Mutating a nanobody against a DUF3024 domain-containing protein

The chemical problem at this site, on a DUF3024 domain-containing protein from Gammaproteobacteria, was to cover a cluster of aromatic rings flanked by carboxylates, where a helix meets a stretch of strands. Burying rings is generally favorable, but an acid stripped of its water needs polar partners in return.

Target sequence: MTVSKLEEMSDRIELAHQRVQKDFQDINPVVGLSRKMRDIGYDVDVIMIDCHSTKRRIILLLHDDSPNTVRYQFAFLDKDPGDQYEDISHQELSEQMLYDWMVSYFSKTNL

Starting nanobody: DVQLQASGGGSVQAGGSLRLSCVASQNISIFVELGWYRQVPGSQRERVALISRDNAYYAGSVEGRFTISRDNAKNSIYLQMNNLKPEDSAVYYCRARATRSYWGQGTQVTVSS

Modelled complex:
């Protein structure tokens, strides 16, 4: 069965999210997908993983032109994200890595 | 505001080992990602190893030979490099990241055949 890169990433995020909720009562991120950039001519899907209690956001960009690469940033809900994107292989961004990112970045003990 | 000091590079014959160290000026537990990158002249910097929380991730070319680790008490990140090959020759940079990236100054590793 062939699944899209977006579907694969969404599945990994859902599994990581379920583990985070199970392991940590105070970390309950909200996952959103935006395809609005396509309305203005950019071939990209934007996934946002938001922690409202810490006002932190993980942003993932999946560009159609670079399907094996995910661009990502650790950002804030209440600030412009800027241009500090980094690249990671789609294959390398595993459920475990997403879990580690959520726990680490959304922990109130991290600055 | 965060400074990283890399060390431990040098010259070694193929098959040898080196241990790189990177000392941070602040508590490294505040970062989401800690890692080592390398660069040869004329090429883009490539990720070699990454640690996030308790899990390490490696480039395929070094898996099984390199080990990344951290010591939060010493604000230090390490890269143990075993069975070195001439293609491992590069400047190695440590990196710490959350919303921003902080880079070490680099340490040269040269592996002779």
């Amino acid at each position: 069965m062939t699944v899209s890169k977006l579907e694969e990433m969404s599945d990994r995020i859902e599994l990581a999210h379920q583990r985070v909720q199970k392991d940590f009562q105070d970390i309950n991120p909200v996952v959103g997908l935006s395809r609005k950039m396509r309305d203005i001519g950019y071939d990209v899907d934007v996934i946002m993983i938001d922690c409202h209690s810490t006002k932190r956001r993980i942003i993932l960009l999946l560009h159609d032109d670079s399907p094996n690469t995910v661009r990502y940033q650790f950002a804030f809900l209440d600030k412009d994200p800027g241009d500090q994107y980094e690249d990671i292989s789609h294959q390398e961004l595993s459920e475990q890595m997403l879990y580690d990112w959520m726990v680490s970045y959304f922990s109130k003990t991290n600055l | 505001d965060v400074q990283l000091q890399a060390s431990g590079g040098g010259s070694v014959q193929a098959g040898g080992s080196l241990r790189l160290s990177c000392v941070a000026s602040q508590n490294i537990s505040i970062f989401v990602e800690l890692g080592w990158y390398r660069q040869v002249p004329g090429s883009q910097r490539e990720r070699v190893a990454l640690i996030s929380r308790d899990n390490a991730y490696y480039a395929g070319s070094v898996e099984g030979r390199f080990t990344i680790s951290r010591d939060n008490a010493k604000n230090s990140i390490y890269l143990q490099m075993n069975n070195l090959k001439p293609e491992d020759s590069a400047v190695y940079y440590c990196r710490a990241r959350a919303t921003r990236s902080y880079w070490g100054q680099g340490t040269q590793v040269t592996v002779s055949s």

All structures and binding outcomes here were predicted by computation, not measured. Numbering runs sequentially along each chain and follows no antibody scheme.

At the start, the binder's Val32 and Glu33 in CDR1 faced the aromatic cluster of target Tyr72, Phe74, Trp101 and Tyr105. CDR2 gathered around target Asp100 on the helix, CDR3 reached target Glu86 on a strand, and framework Arg47 formed a salt bridge with target Glu92. Each variant was made from the best design so far, called the parent.

1. I30S replaced a CDR1 isoleucine that only grazed target Asn110 and Leu111. Modelled in complex with the target, the variant seemed a stronger binder, and it became the parent. Ser30 just brushed Leu111, while small shifts elsewhere included a new hydrogen bond from binder Tyr57 to the backbone of target Gln96. A small polar group may suit this peripheral position better than a poorly buried hydrocarbon.

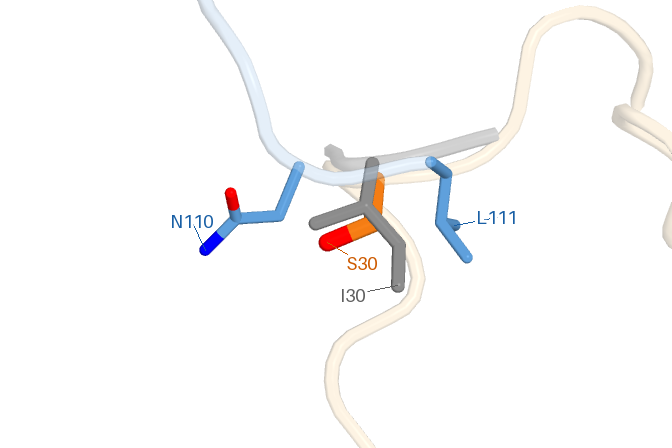
I30S near target Asn110 and Leu111, with the old side chain gray, the new one orange and target residues blue. Dashes in these pictures mark polar contacts in a single prediction; the discussion ignores those that don't recur across predictions.

2. E33S removed the CDR1 glutamate that hydrogen-bonded to target Tyr72 and Trp101 and lay against those rings and Phe74. With this mutation, predicted binding got better, and it was carried forward. Ser33 made no lasting contact with the target, though binder Arg100 now leaned on target Gln84. The contacts did not explain the gain.

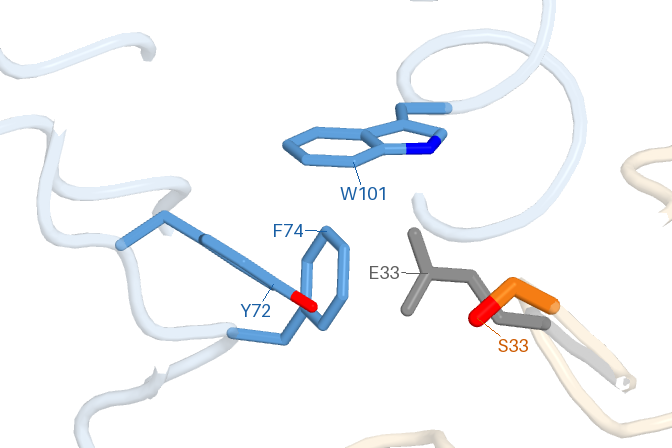
E33S with target Tyr72, Phe74 and Trp101.

3. R53N/T99H changed a CDR2 arginine, salt-bridged to target Asp100 and touching Val103 and Ser104, and a CDR3 threonine resting on target Phe76 and Tyr105. Relative to the parent, the pair made the computed interaction stronger, and both were kept. Asn53 hydrogen-bonded to Asp100 and made a backbone hydrogen bond with Ser104, while His99 touched Phe76 and bonded to the backbone of target Phe74. These directional contacts may have helped, but neither mutation was tested alone.

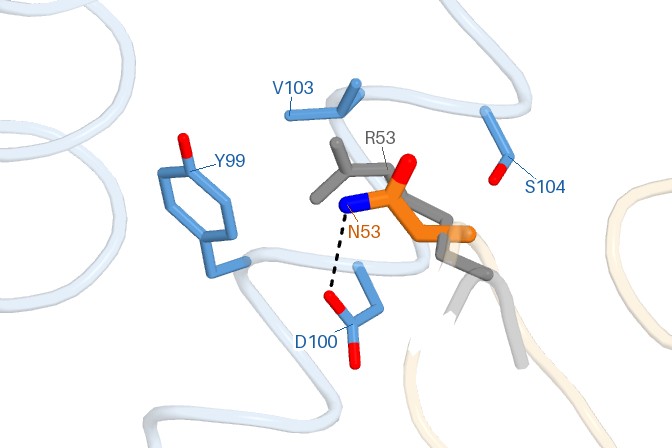
R53N with target Tyr99, Asp100, Val103 and Ser104.

4. N53G/H99Y replaced the asparagine bonded to target Asp100 and Ser104, and the histidine bonded to the backbone of target Phe74. Checked in silico, it looked like a severe downgrade and was discarded. The binder could not be placed reliably. Glycine may have loosened CDR2, or tyrosine may have fitted poorly in the histidine's place.

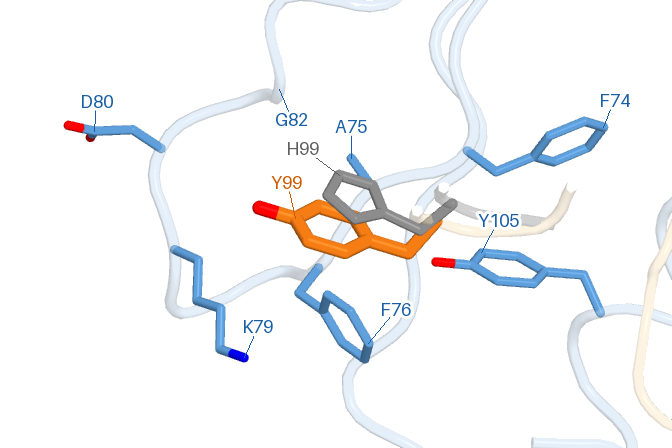
H99Y with target Phe74, Ala75, Phe76 and Tyr105.

5. Y57F/H99Y combined the same change beside target Phe74 and Phe76 with removal of the hydroxyl from CDR2 Tyr57, which hydrogen-bonded to target Asp100 and the Met97 backbone. When these were introduced, the predicted complex was far weaker, and the parent stood. Again no trustworthy binding geometry emerged. Suspicion fell on the shared H99Y, although losing the hydroxyl could have been costly in itself.

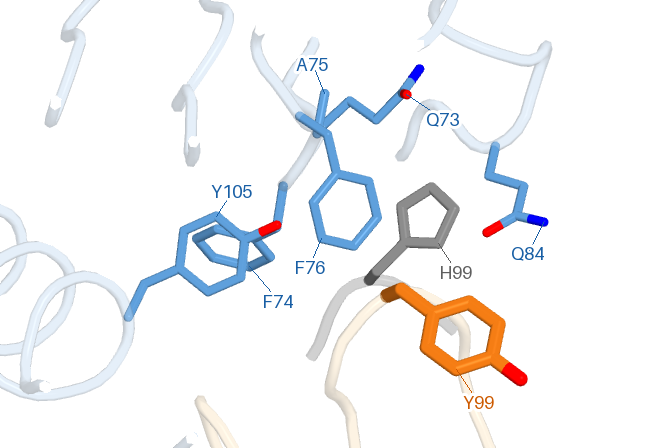
H99Y, laid onto the parent's pose, with target Phe74, Phe76, Gln84 and Tyr105.

6. S33E/S52V/R97L altered all three loops. Binder Ser33 had no stable partner, Ser52 skimmed target Asp100, Trp101 and Ser104, and Arg97 lay across target Tyr72 and Phe74 while salt-bridging Glu86. By prediction, the variant probably bound better, and all three mutations were adopted. Glu33 regained its hydrogen bonds to Tyr72 and Trp101, Val52 settled against Asp100 and Trp101, and Leu97 covered Tyr72, Phe74 and Glu86. That acid also gained a hydrogen bond from binder Ser101. Nonpolar cover and restored polar partners plausibly suited the rings, but the credit could not be divided.

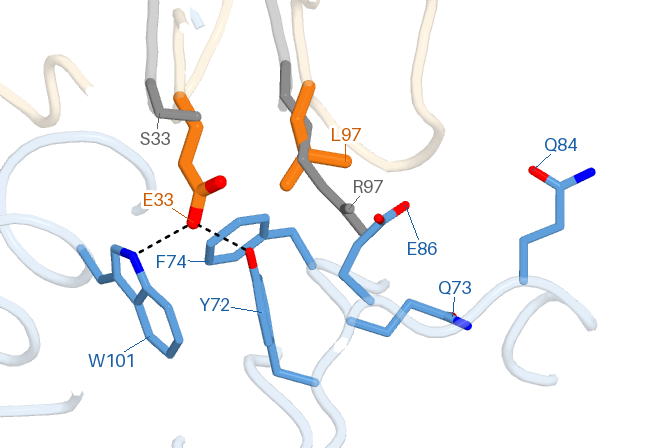
R97L and S33E with target Tyr72, Phe74, Glu86 and Trp101.

7. V52H put an imidazole where the CDR2 valine nestled against target Asp100 and Trp101. Modelled with the target, this variant appeared a much weaker binder and was dropped. It found no well-defined orientation, so I could only infer that a larger, polar ring did not fit so close to the helix.

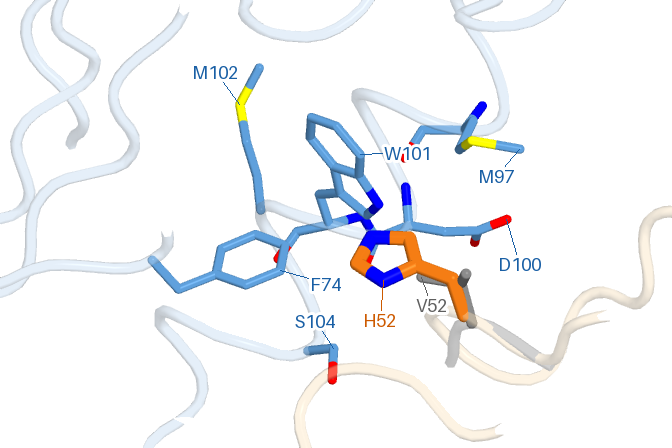
V52H, laid onto the parent's pose, with target Phe74, Met97, Asp100, Trp101 and Ser104.

8. L97P replaced the CDR3 leucine covering target Tyr72, Phe74 and Glu86. Here, computed binding got far worse, so leucine stayed. Proline touched only Glu86, and hydrogen bonds were lost from binder Asn53 to target Asp100 and from binder Ser101 to Glu86. It probably lacked the reach to cover the rings, and its constrained backbone may have bent the loop.

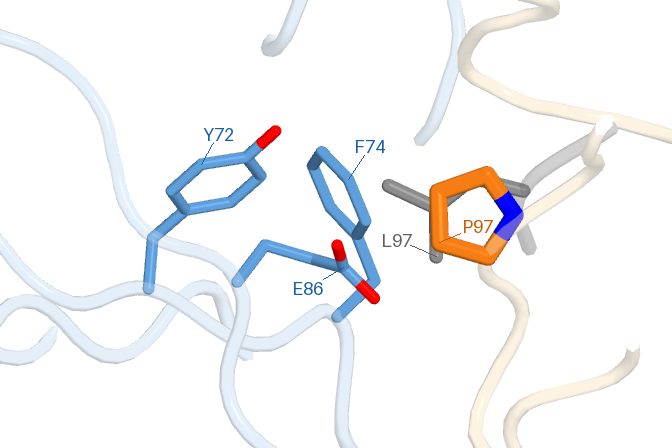
L97P with target Tyr72, Phe74 and Glu86.

9. S29L/A98L enlarged a CDR1 serine with no persistent target contact and a CDR3 alanine that scarcely reached target Phe74. Compared with the parent, the pair strengthened the predicted interaction, and both were retained. Leu98 met target Tyr105, as did binder His99, which also recovered a bond to the Phe74 backbone lost in variant 6. Leu29 still had no partner, making Leu98 the likelier contributor, though it was never isolated.

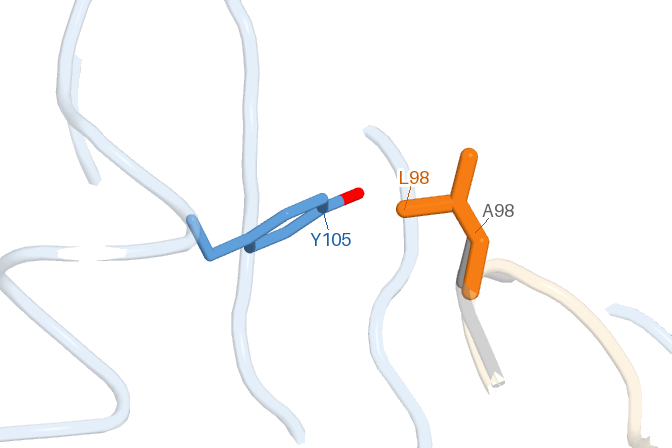
A98L with target Tyr105.

10. S30T added a methyl group to the CDR1 serine that brushed target Leu111. In silico it looked like a wash, and the parent was kept. Thr30 held no contact with the target, consistent with an edge position where either small alcohol would serve.

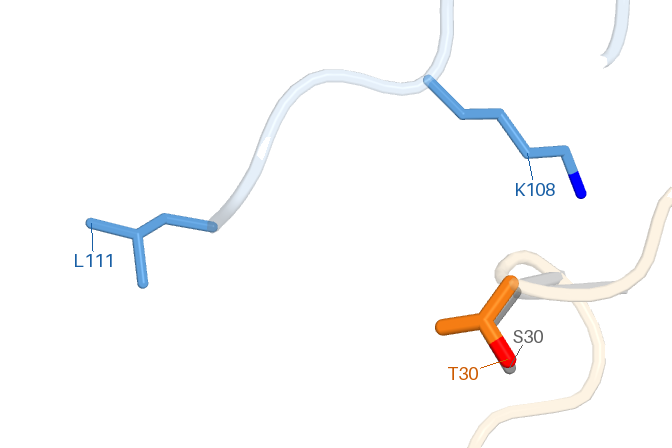
S30T with target Lys108 and Leu111.

11. E33F exchanged the glutamate hydrogen-bonded to target Tyr72 and Trp101 for a phenyl ring. Once it was introduced, the modelled complex was much weaker, and the mutation was rejected. Phe33 lay against target Tyr72 and Phe74 without hydrogen bonding, and binder Val32 lost touch with Trp101. Ring packing apparently could not make up for leaving the tyrosine hydroxyl and indole NH without their acceptor.

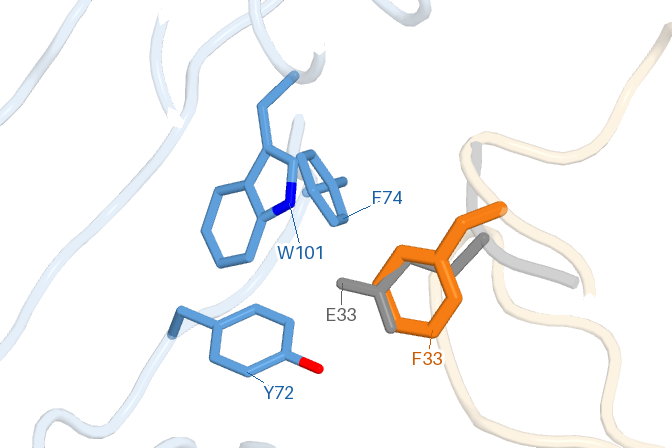
E33F with target Tyr72, Phe74 and Trp101.

12. N53I replaced the CDR2 amide that bonded to target Asp100 and touched Val103. The variant was expected to bind far worse and was set aside. The binder shifted on the target, taking Ile53 to target Ser104 and Tyr105. Binder Glu33 lost its bond to target Trp101 and ended up near the like charge of target Glu86. The asparagine had probably helped hold the interface in register.

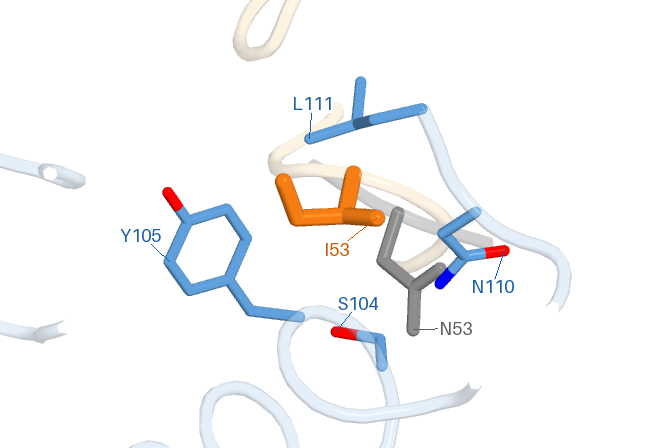
N53I, with the parent laid onto the new pose, beside target Ser104, Tyr105, Asn110 and Leu111.

13. R100Q neutralized a CDR3 arginine in glancing contact with target Gln84 and Glu86. In the modelled complex, the variant was seemingly a stronger binder, and it became the parent. Binder Gln100 only grazed Gln84 and no other contacts changed, so they offered no clear reason for the improvement.

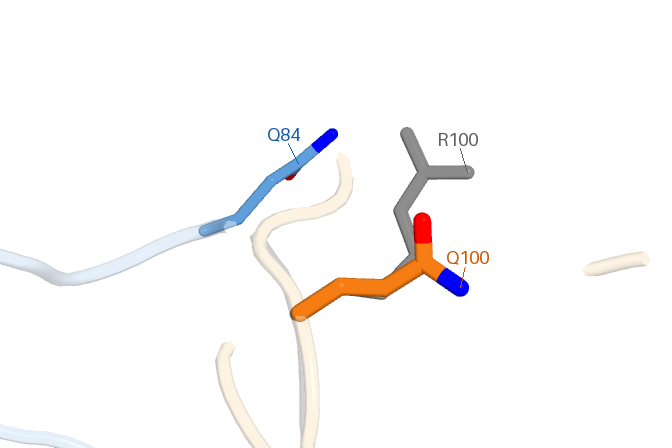
R100Q with target Gln84.

14. V52A/N55S shortened two CDR2 side chains, the valine against target Asp100 and Trp101 and the asparagine hydrogen-bonded to Asp100. For this pair, predicted binding got much worse, and neither was kept. No dependable model of the complex emerged. Shorter groups may have failed to reach the helix, with either or both responsible.

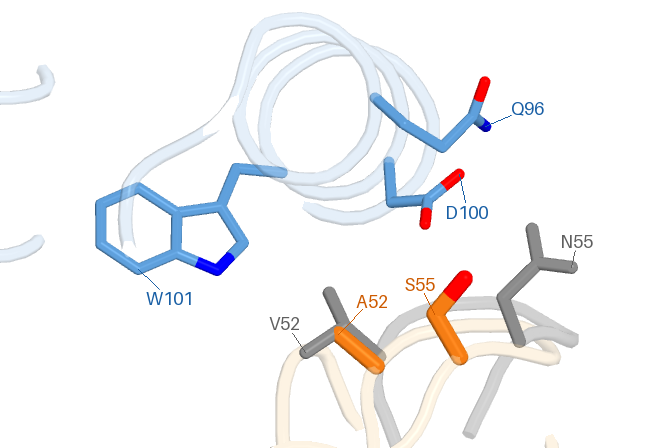
V52A and N55S with target Gln96, Asp100 and Trp101.

15. V32E put a charge where the CDR1 valine sat among target Phe74, Trp101 and Tyr105. Against the parent, it made the computed interaction far weaker, and valine stayed. Glu32 hydrogen-bonded to target Ser104 and the Tyr105 backbone but no longer touched Trp101, and binder Leu98 came off Tyr105. The new bonds probably did not repay the cost of desolvating a carboxylate among these rings.

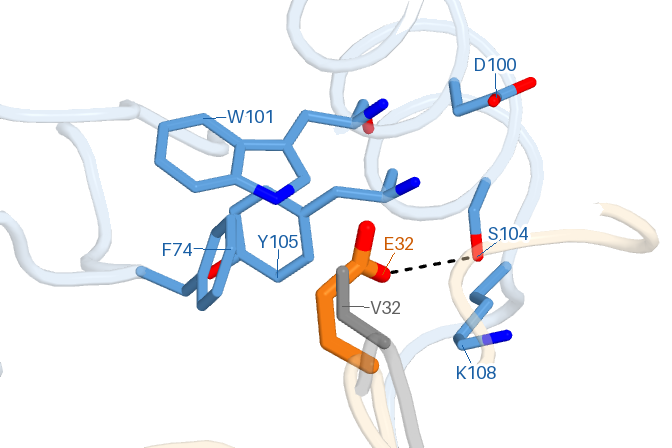
V32E with target Phe74, Trp101, Ser104 and Tyr105.

16. E33S again removed the glutamate bonded to target Tyr72 and Trp101, now from a different parent. Checked computationally, it looked like a major downgrade and was not adopted. Ser33 had no lasting contact, just as in variant 2, yet the outcome was reversed. The glutamate's worth apparently depended on its surroundings, perhaps on binder Leu97 having replaced arginine over Tyr72, although other positions had changed too.

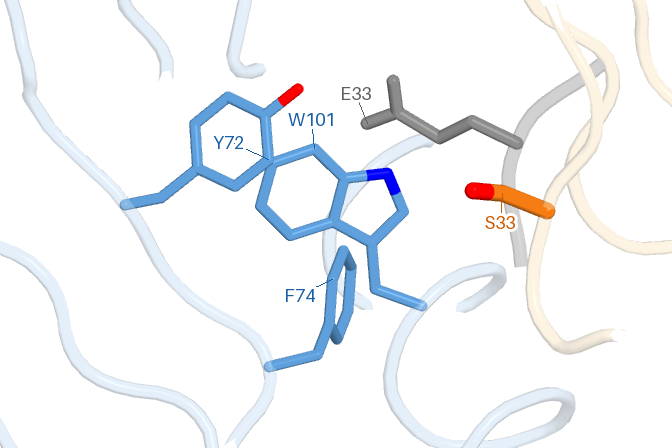
E33S with target Tyr72, Phe74 and Trp101.

17. E33G deleted the side chain that linked target Tyr72 and Trp101. With glycine introduced, the predicted complex was weaker, and the parent remained. Gly33 did not engage the target and binder Arg47 left target Ile88, but CDR3 gained contacts with target Gln84 and Glu86. Those may have made the loss milder than with serine.

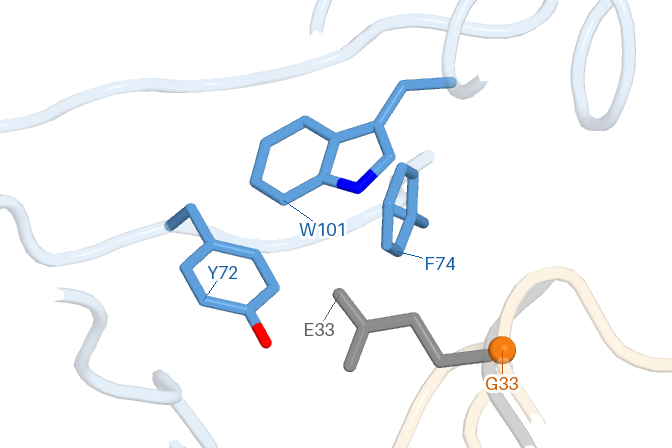
E33G with target Tyr72, Phe74 and Trp101.

18. E33Q swapped the carboxylate bonded to target Tyr72 and Trp101 for an amide of similar shape. According to the prediction, the variant probably bound far worse, so glutamate stayed. Gln33 kept the hydrogen bonds but no longer rested against Tyr72, and binder Arg47 again left target Ile88. This suggested that charge mattered, since a carboxylate generally accepts stronger hydrogen bonds than an amide.

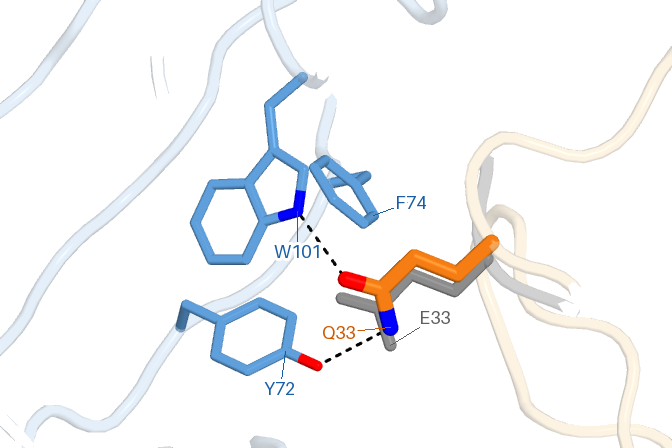
E33Q with target Tyr72, Phe74 and Trp101.

The best design was variant 13, predicted to bind far better than the starting nanobody, with a confidently modelled interface. It carried S29L/I30S/S52V/R53N/R97L/A98L/T99H/R100Q, with the original Glu33 restored.

Final sequence: DVQLQASGGGSVQAGGSLRLSCVASQNILSFVELGWYRQVPGSQRERVALIVNDNAYYAGSVEGRFTISRDNAKNSIYLQMNNLKPEDSAVYYCRALLHQSYWGQGTQVTVSS

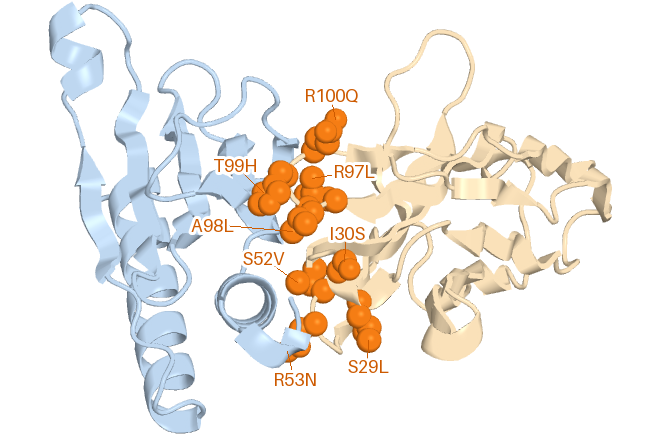
The final complex, with the target pale blue, the binder pale orange and side chains that differ from the start as orange spheres.

The predictions favored nonpolar cover for the target's rings, supplied by binder Val32, Val52, Leu97 and Leu98, together with well-placed polar partners. In that setting, binder position 33 needed glutamate for target Tyr72 and Trp101, while His99 reached the backbone of target Phe74. Target Asp100 was served by neutral donors from binder Asn53, Asn55 and Tyr57, target Glu86 by Arg95 and Ser101, and target Glu92 by Arg47. Several of these were changed only in combination, and the last three never. At the binder's rim, a small polar residue suited position 30 and glutamine suited 100.

The predictions argued against a carboxylate at binder position 32, histidine at 52, isoleucine at 53, proline at 97 and, once the surrounding residues were in place, every replacement tried for Glu33. Less certainly, because the mutations came in pairs, they also disfavored tyrosine at 99 and trimming the CDR2 side chains around target Asp100.